Q: The target is thymidylate kinase from Pseudomonadota, with this sequence: MKPQFIVFEGLDGSGTSTQASMLEKAYLTSGYKVMLTSEPSSGPVGNMIRQAFKGRVKFQENAQHFDHQMAYLFSADRFDHLYNDTDGVTQMMSRGFSVISTRYYFSSFAYHCTQDSDWELVQRLNKDFPDPDLVVYLRNPVDESVRRLGNRPILDSYEKADKLKIVSENYERVMSEYKGKKLILDATLDPNYIHKIVMQQLKLLYE

The starting design is a 72-residue minibinder: GFTVEDAKELIKILRAFYKKFKENVKEDGDEEDIKILKQSLKILIKLIKVMMGDSDDEELKKLIEEFEKELQ

Computed backbone of the complex, before any changes:
């Protein structure tokens, strides 16, 4: 079997981690080598991103947009995640592993763009990264994603919902513009049914 | 793709991160966190050099040298 790079994308709360785990199990059960990973990665840049999200570090100088700084940090993390000599995506694939990632450069278009100049920046930073063999976009209504996440204490749920609306619109745009292999699925469908469709698509890719 | 100006901006972001992180750690008194961050930032500088390939930009070279000094 030829190694595949498979990406799951969607709003927070769309079930990307669930589907990625189900696919990993299916690969392992079939006797295939597979690595489950995510962005931000477990590498040094991914750790810096997580510290920023936890509020341990707030960028002050020239940081009018958190998204601007995240676009740069995520692109650097993505480079390391793809290419590092130890467990980079391309290195693992050369060793015969398929790689399943939750999130990839599609997330930067979704989460790091508020205005047209942001879109152009993200394009430039990510242009040279390889496309996955398949991206699975789990399309979830904004209010359902808010409900799945909203059990956490959040003082400004409307502000979070407004961000998710922008993210959802950006996901629709990046997926409509993407020319590679994609599978767009309704995230509110039964998870086992979603998994079955993903498995069927990957059987065709292997052929 | 990734330009010389993008590399300069990323370096500025990393230096700001380092400065702010050191300020927070000094208040808490944890020197080991600073050591770990310095190691991570050295790796990121190497990453930036790889992303840039062959660059002749003197301002970028100077920014990298200054940041490397700060990390020693």
């Amino acid at each position: 079997m030829k190694p595949q790079f498979i990406v799951f994308e969607g709003l927070d709360g769309s079930g990307t981690s669930t589907q990625a785990s189900m696919l990993e199990k299916a690969y392992l059960t079939s006797g295939y080598k597979v690595m489950l990973t995510s962005e931000p990665s477990s590498g040094p840049v991914g750790n810096m991103i997580r510290q920023a999200f936890k509020g341990r570090v707030k960028f002050q100088e020239n940081a009018q947009h958190f998204d601007h700084q995240m676009a740069y940090l995520f692109s650097a993390d993505r480079f390391d995640h793809l290419y590092n000599d130890t467990d980079g995506v391309t290195q693992m694939m050369s060793r015969g592993f398929s790689v399943i990632s939750t999130r990839y450069y599609f997330s930067s278009f979704a989460y790091h763009c508020t205005q047209d100049s942001d879109w152009e920046l993200v394009q430039r930073l990510n242009k040279d990264f390889p496309d996955p063999d398949l991206v699975v976009y789990l399309r979830n209504p904004v209010d359902e994603s808010v409900r799945r996440l909203g059990n956490r204490p959040i003082l400004d749920s409307y502000e979070k919902a407004d961000k998710l609306k922008i993210v959802s619109e950006n996901y629709e745009r990046v997926m409509s513009e993407y020319k590679g292999k994609k599978l767009i699925l309704d995230a509110t469908l039964d998870p086992n049914y979603i998994h079955k469709i993903v498995m069927q698509q990957l059987k065709l890719l292997y052929e | 793709g990734f330009t010389v100006e993008d590399a300069k901006e990323l370096i500025k972001i990393l230096r700001a991160f380092y400065k702010k992180f050191k300020e927070n750690v000094k208040e808490d008194g944890d020197e080991e966190d600073i050591k770990i961050l310095k190691q991570s930032l050295k790796i990121l500088i190497k990453l930036i050099k790889v992303m840039m390939g062959d660059s002749d930009d003197e301002e970028l070279k100077k920014l990298i040298e200054e940041f490397e000094k700060e990390l020693q």

Where do they meet?

A: Binder helix 1 lies along target His68, Gln69, Tyr72 and Leu73 and reaches the loop carrying Arg56, Val57 and Phe59. Helix 2 covers target Pro44, Val45, Ala76, Phe79 and Asp80, and both helices touch Met48. All structures and outcomes here are computed, not measured.

Q: Taking this as the working design, what does the first trial, binder Phe17 to His, do?

A: Phe17, on helix 1, rests against target Met48, Val57 and Phe59. With the mutation, the modelled interface deteriorates. His keeps Met48 and Phe59 but lets go of Val57, and binder Glu9 loses its hydrogen bond to target His68. A smaller, more polar ring probably suits this greasy patch less well.

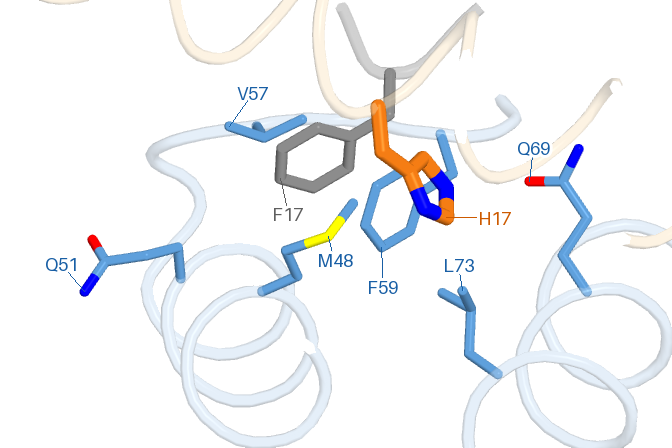
Binder Phe17 to His near target Met48, Val57 and Phe59, with the old side chain gray, the new one orange and target residues blue. Each close-up shows one of several predicted models, with close polar atoms joined by dashes; the text follows the consensus of the predictions, so the two can differ.

Q: What about Phe17 to Val?

A: Val replaces the same ring against Met48, Val57 and Phe59, and the modelled interface deteriorates. Of those target residues it reaches only Phe59. Val is hydrophobic, but apparently too short to span the patch.

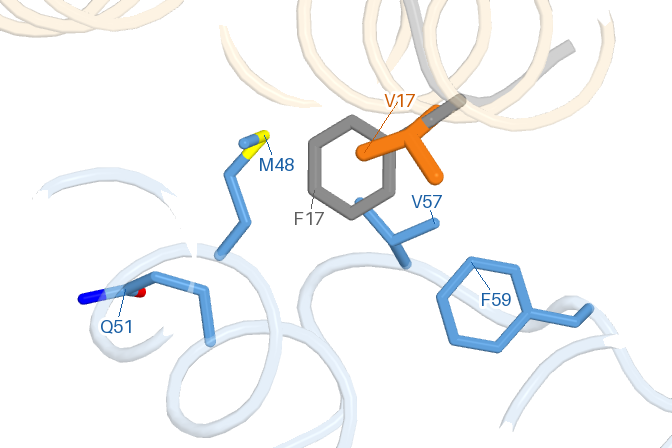
Binder Phe17 to Val, with target Met48, Val57 and Phe59.

Q: And Phe17 to Lys?

A: This puts a flexible, charged chain where the ring meets those nonpolar side chains. The modelled interface deteriorates sharply, and the binder has no reliable placement. The likely cost is giving up the ring's broad surface while burying a charge.

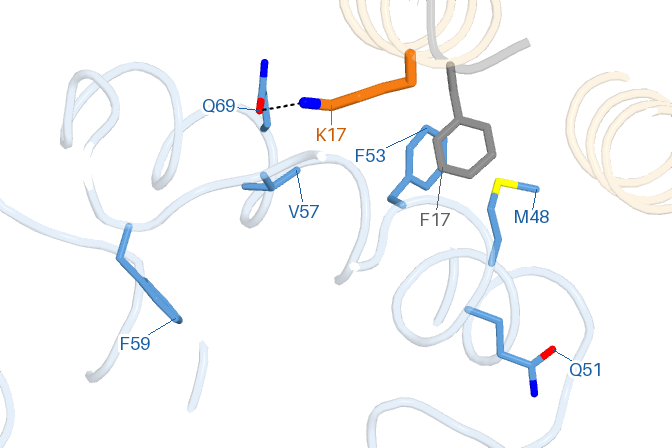
Binder Phe17 to Lys, with target Met48, Val57 and Phe59.

Q: On helix 2, how does binder Asp33 to Trp fare?

A: Asp33 forms a salt bridge with target Arg56. Here the modelled interface deteriorates. Trp lies against target Asn47 instead, and binder Asp30 takes over the bridge. Other contacts shift, with binder Leu14, Leu47 and Val50 losing target Met48, Ala76 and Phe79 respectively, so the bulky ring may disturb how the helices sit.

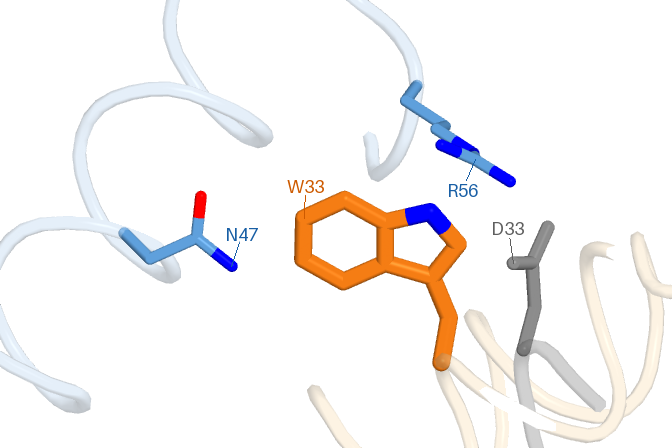
Binder Asp33 to Trp, with target Asn47 and Arg56.

Q: What happens with binder Asp6 to Thr?

A: Asp6, early in helix 1, hydrogen-bonds to target Tyr72, makes a salt bridge with Arg124, and sits against Tyr72 and Leu125. The modelled interface deteriorates severely, leaving no dependable pose. Thr cannot form a salt bridge, which suggests that a precisely placed carboxylate anchors this end.

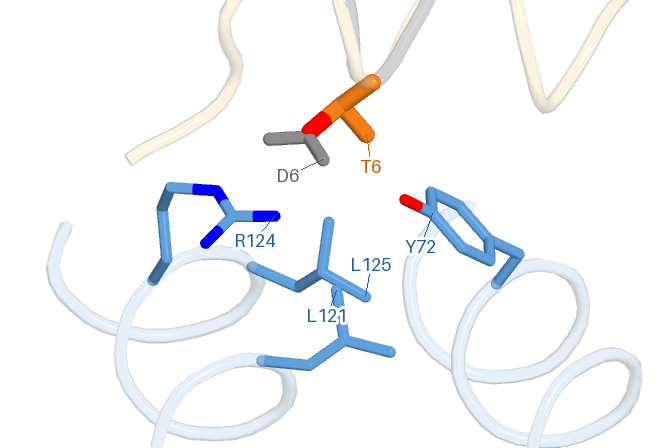
Binder Asp6 to Thr, laid onto the earlier design's pose, with target Tyr72, Arg124 and Leu125.

Q: And binder Leu37 to Arg?

A: Leu37, on helix 2, only grazes target Met48. The modelled interface is essentially unchanged, so the working design keeps Leu. Arg brushes target Asn47 and Gln51, while binder Leu10 gains target Ala76 and the bridge from binder Asp33 to target Arg56 disappears. The position seems peripheral enough to accept a charge.

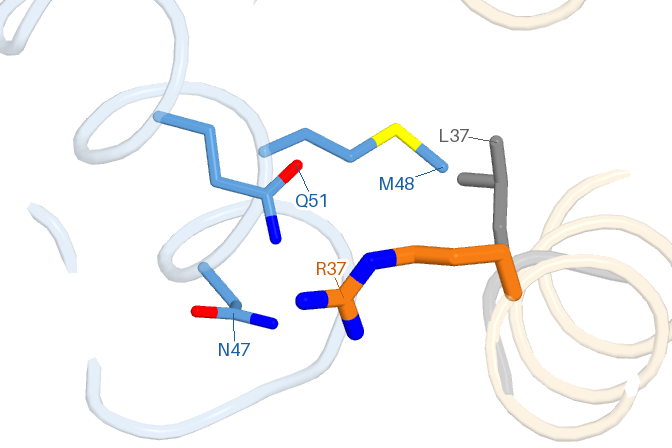
Binder Leu37 to Arg, with target Asn47, Met48 and Gln51.

Q: What does binder Asn24 to Lys do?

A: Asn24, late in helix 1, hydrogen-bonds to the backbone of target Arg56. The modelled interface holds about level, and the mutation is not adopted. Lys makes only glancing contact with Arg56, so that hydrogen bond appears dispensable, at least with this replacement.

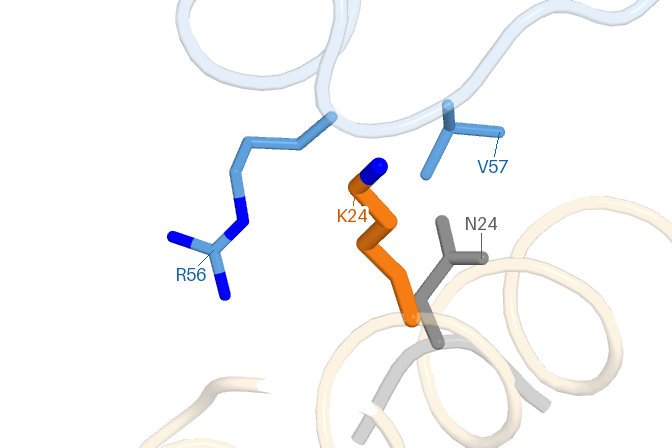
Binder Asn24 to Lys, with target Arg56 and Val57.

Q: How about binder Leu10 to Ser?

A: Leu10, on helix 1, leans on target Tyr72. With Ser, the modelled interface deteriorates greatly and no trustworthy pose emerges. A small polar side chain presumably leaves the tyrosine ring uncovered, and Ser also supports a helix less well than Leu.

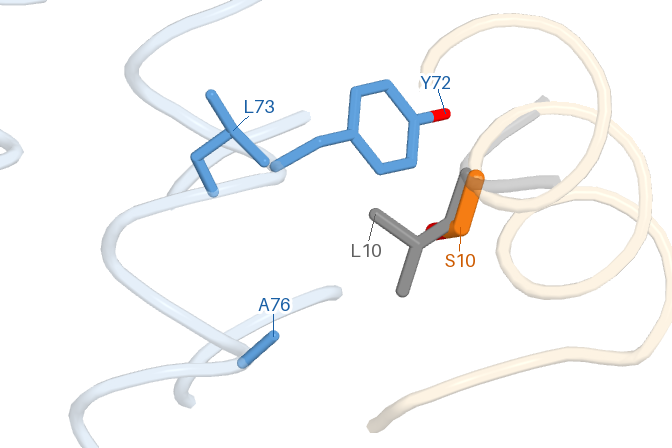
Binder Leu10 to Ser, laid onto the earlier design's pose, with target Tyr72, Leu73 and Ala76.

Q: One helical turn along, what comes of binder Ile13 to Gln?

A: Ile13 nestles among target Phe59, Gln69, Tyr72 and Leu73. The modelled interface deteriorates drastically, and the binder's position becomes uncertain. This largely nonpolar hollow probably needs the shape and greasiness of Ile, and a polar amide offers neither.

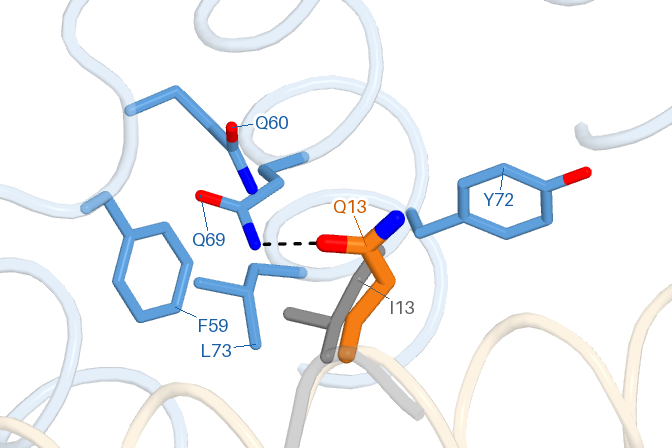
Binder Ile13 to Gln, with target Phe59, Gln69, Tyr72 and Leu73.

Q: What about binder Glu9 to Gln?

A: Glu9, on helix 1, hydrogen-bonds to target His68 and lies against Tyr72. The modelled interface deteriorates by a wide margin. Gln still touches Tyr72, but the bond to His68 is gone, as is the contact of binder Leu47 with target Ala76. Since Gln and Glu are nearly the same shape, the charged carboxylate is probably what matters.

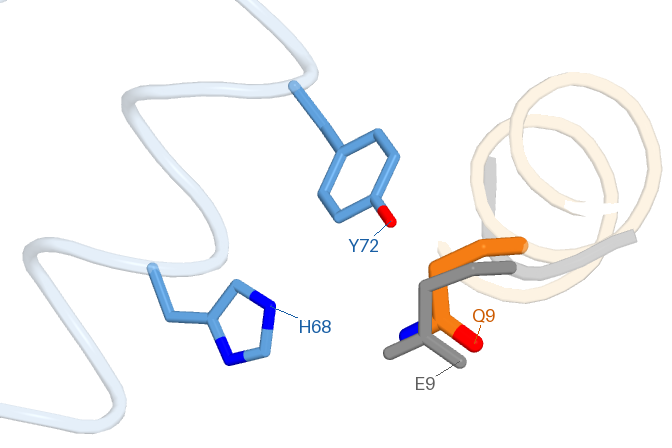
Binder Glu9 to Gln, with target His68 and Tyr72.

Q: And binder Asp6 to Glu?

A: This keeps the charge and lengthens the side chain that engages target Tyr72, Arg124 and Leu125. The modelled interface deteriorates steeply, with no convincing pose. Taken with Thr, this suggests that both charge and reach count: an extra methylene may carry the carboxylate past its partners.

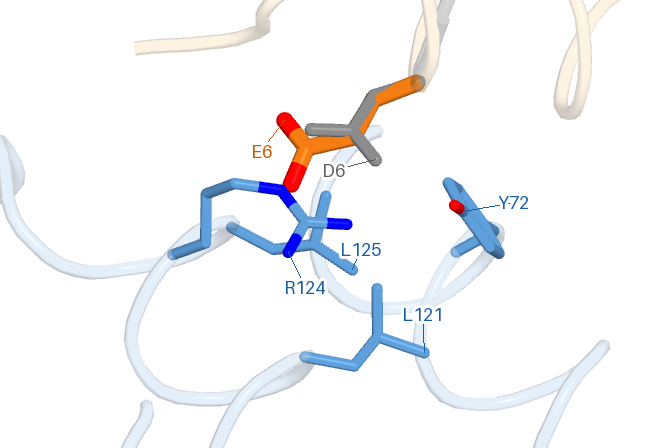
Binder Asp6 to Glu, laid onto the earlier design's pose, with target Tyr72, Arg124 and Leu125.

Q: What does binder Glu9 to Arg do?

A: It reverses the charge of the residue touching target His68 and Tyr72. Again the modelled interface deteriorates severely, and the binder finds no settled position. Like Gln, Arg lacks the carboxylate that seems to suit His68, and it may also be repelled by target Arg124.

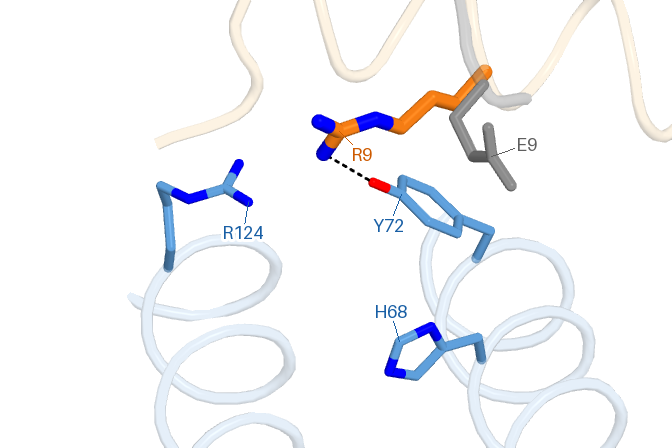
Binder Glu9 to Arg, with target His68, Tyr72 and Arg124.

Q: How does binder Leu47 to Lys fare?

A: Leu47, on helix 2, sits against target Ala76, Phe79 and Asp80. The modelled interface improves, and this becomes the working design. Lys trades that packing for a salt bridge with Asp80, plausibly a better match for an acidic neighbour.

The surrounding contacts also shift. Binder Leu10 gains target Ala76, binder Leu37 gains target Met48, and binder Ser40 gains target Pro44. Binder Leu44 and Val50 lose target Met48 and Phe79 respectively, so the bridge may not be the whole explanation.

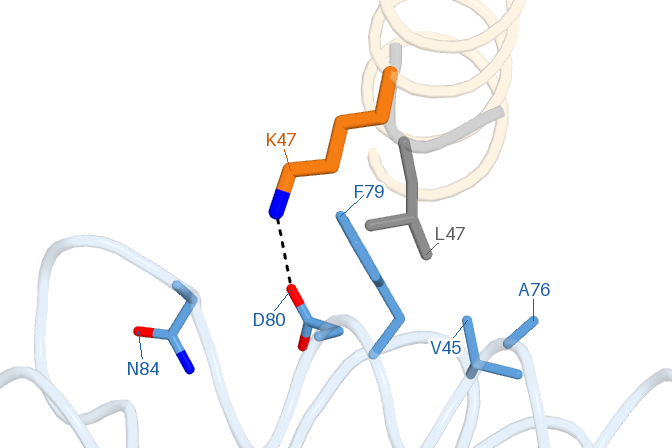
Binder Leu47 to Lys, with target Ala76, Phe79 and Asp80.

Q: With Lys47 in place, what about binder Phe17 to Tyr?

A: Tyr adds a hydroxyl to the ring lying against target Met48, Val57 and Phe59. The modelled interface improves, and the working design now carries both Tyr17 and Lys47. Tyr preserves the ring's packing and adds a hydrogen bond to the backbone of Met48, although binder Ser40 slips off target Pro44. Unlike His, Val or Lys, it seems to fill the patch as Phe does, while placing its polar tip beside a partner.

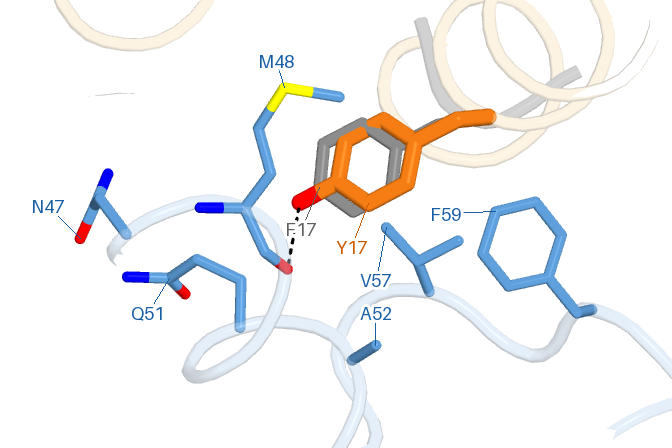
Binder Phe17 to Tyr, with target Met48, Val57 and Phe59.

Q: And binder Ala16 to Gln?

A: Ala16, on helix 1, scarcely reaches target Phe59. The modelled interface stays much the same, and the working design retains Ala. Gln settles against Phe59 and hydrogen-bonds to target Gln69, yet these additions bring no clear benefit. The contacts alone do not explain why.

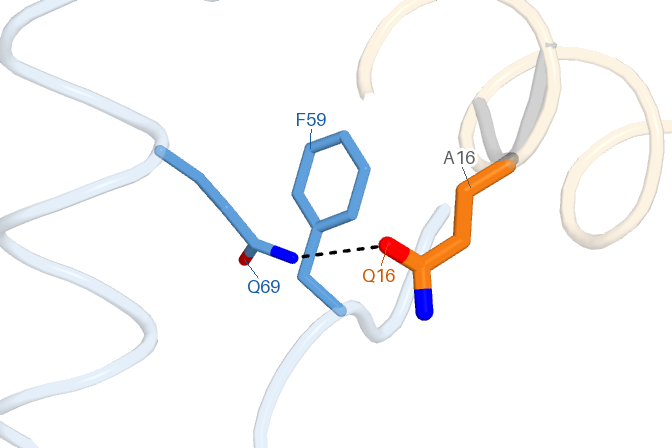
Binder Ala16 to Gln, with target Phe59 and Gln69.

Q: What happens with binder Asn24 to Arg?

A: Asn24 still has its hydrogen bond to the backbone of target Arg56. With Arg, the modelled interface deteriorates. The new side chain packs against Arg56 without that bond, and binder Phe21 loses its own contact with Arg56, while binder Ser40 regains target Pro44. Lys was tolerated in the earlier working design, so neither positive charge nor the missing bond is a full explanation. The larger guanidinium group may crowd out Phe21.

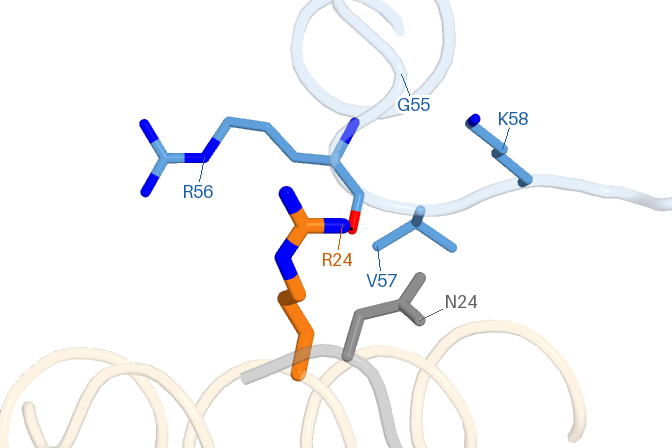
Binder Asn24 to Arg, with target Arg56 and Val57.

Q: What about binder Ile13 to Trp?

A: This puts a large aromatic ring where Ile meets target Phe59, Gln69, Tyr72 and Leu73. The modelled interface deteriorates heavily, and no credible pose remains. Trp is probably too big for the hollow. Together with Gln, it suggests that size and nonpolar character both matter here.

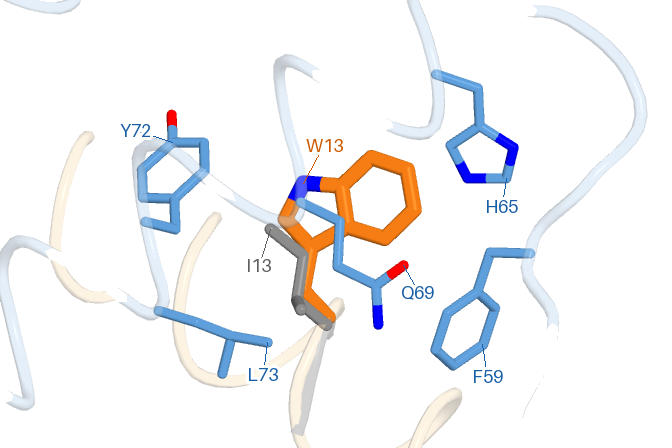
Binder Ile13 to Trp, with target Phe59, Gln69, Tyr72 and Leu73.

Q: Which design comes out best overall?

A: The one carrying Leu47 to Lys and Phe17 to Tyr. Its modelled interface improves greatly on the start and is predicted with confidence. Its sequence is: GFTVEDAKELIKILRAYYKKFKENVKEDGDEEDIKILKQSLKILIKKIKVMMGDSDDEELKKLIEEFEKELQ

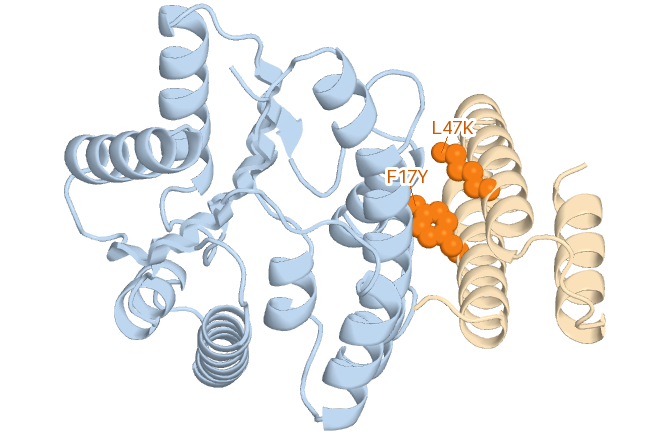
The final complex, with the target pale blue, the binder pale orange and the changed side chains, Tyr17 and Lys47, as orange spheres.

Q: So what does this target want from a binder?

A: The predictions favor a closely fitted face on helix 1. Its acidic end has binder Asp6 against target Tyr72 and Arg124, and binder Glu9 against target His68. Its nonpolar middle has binder Leu10 over target Tyr72 and Ala76, and binder Ile13 in the hollow beside target Phe59 and Leu73.

At binder position 17 they favor a large aromatic ring across target Met48, Val57 and Phe59, with Tyr preferred, probably for its backbone hydrogen bond. On helix 2, they favor Lys at position 47, facing target Asp80. Binder Phe2, Phe21, Leu41, Leu44 and Met51 add nonpolar contacts, though no trial tests them.

The predictions argue against neutralizing either helix 1 acid, lengthening Asp6 or reversing the charge of Glu9. They also disfavor polar replacements at binder positions 10 and 13, smaller or charged ones at 17, Trp at 13 or 33, and Arg at 24. Gln16, Lys24 and Arg37 are tolerated but offer no predicted gain, and Gln16 shows that extra contacts alone need not make a better design.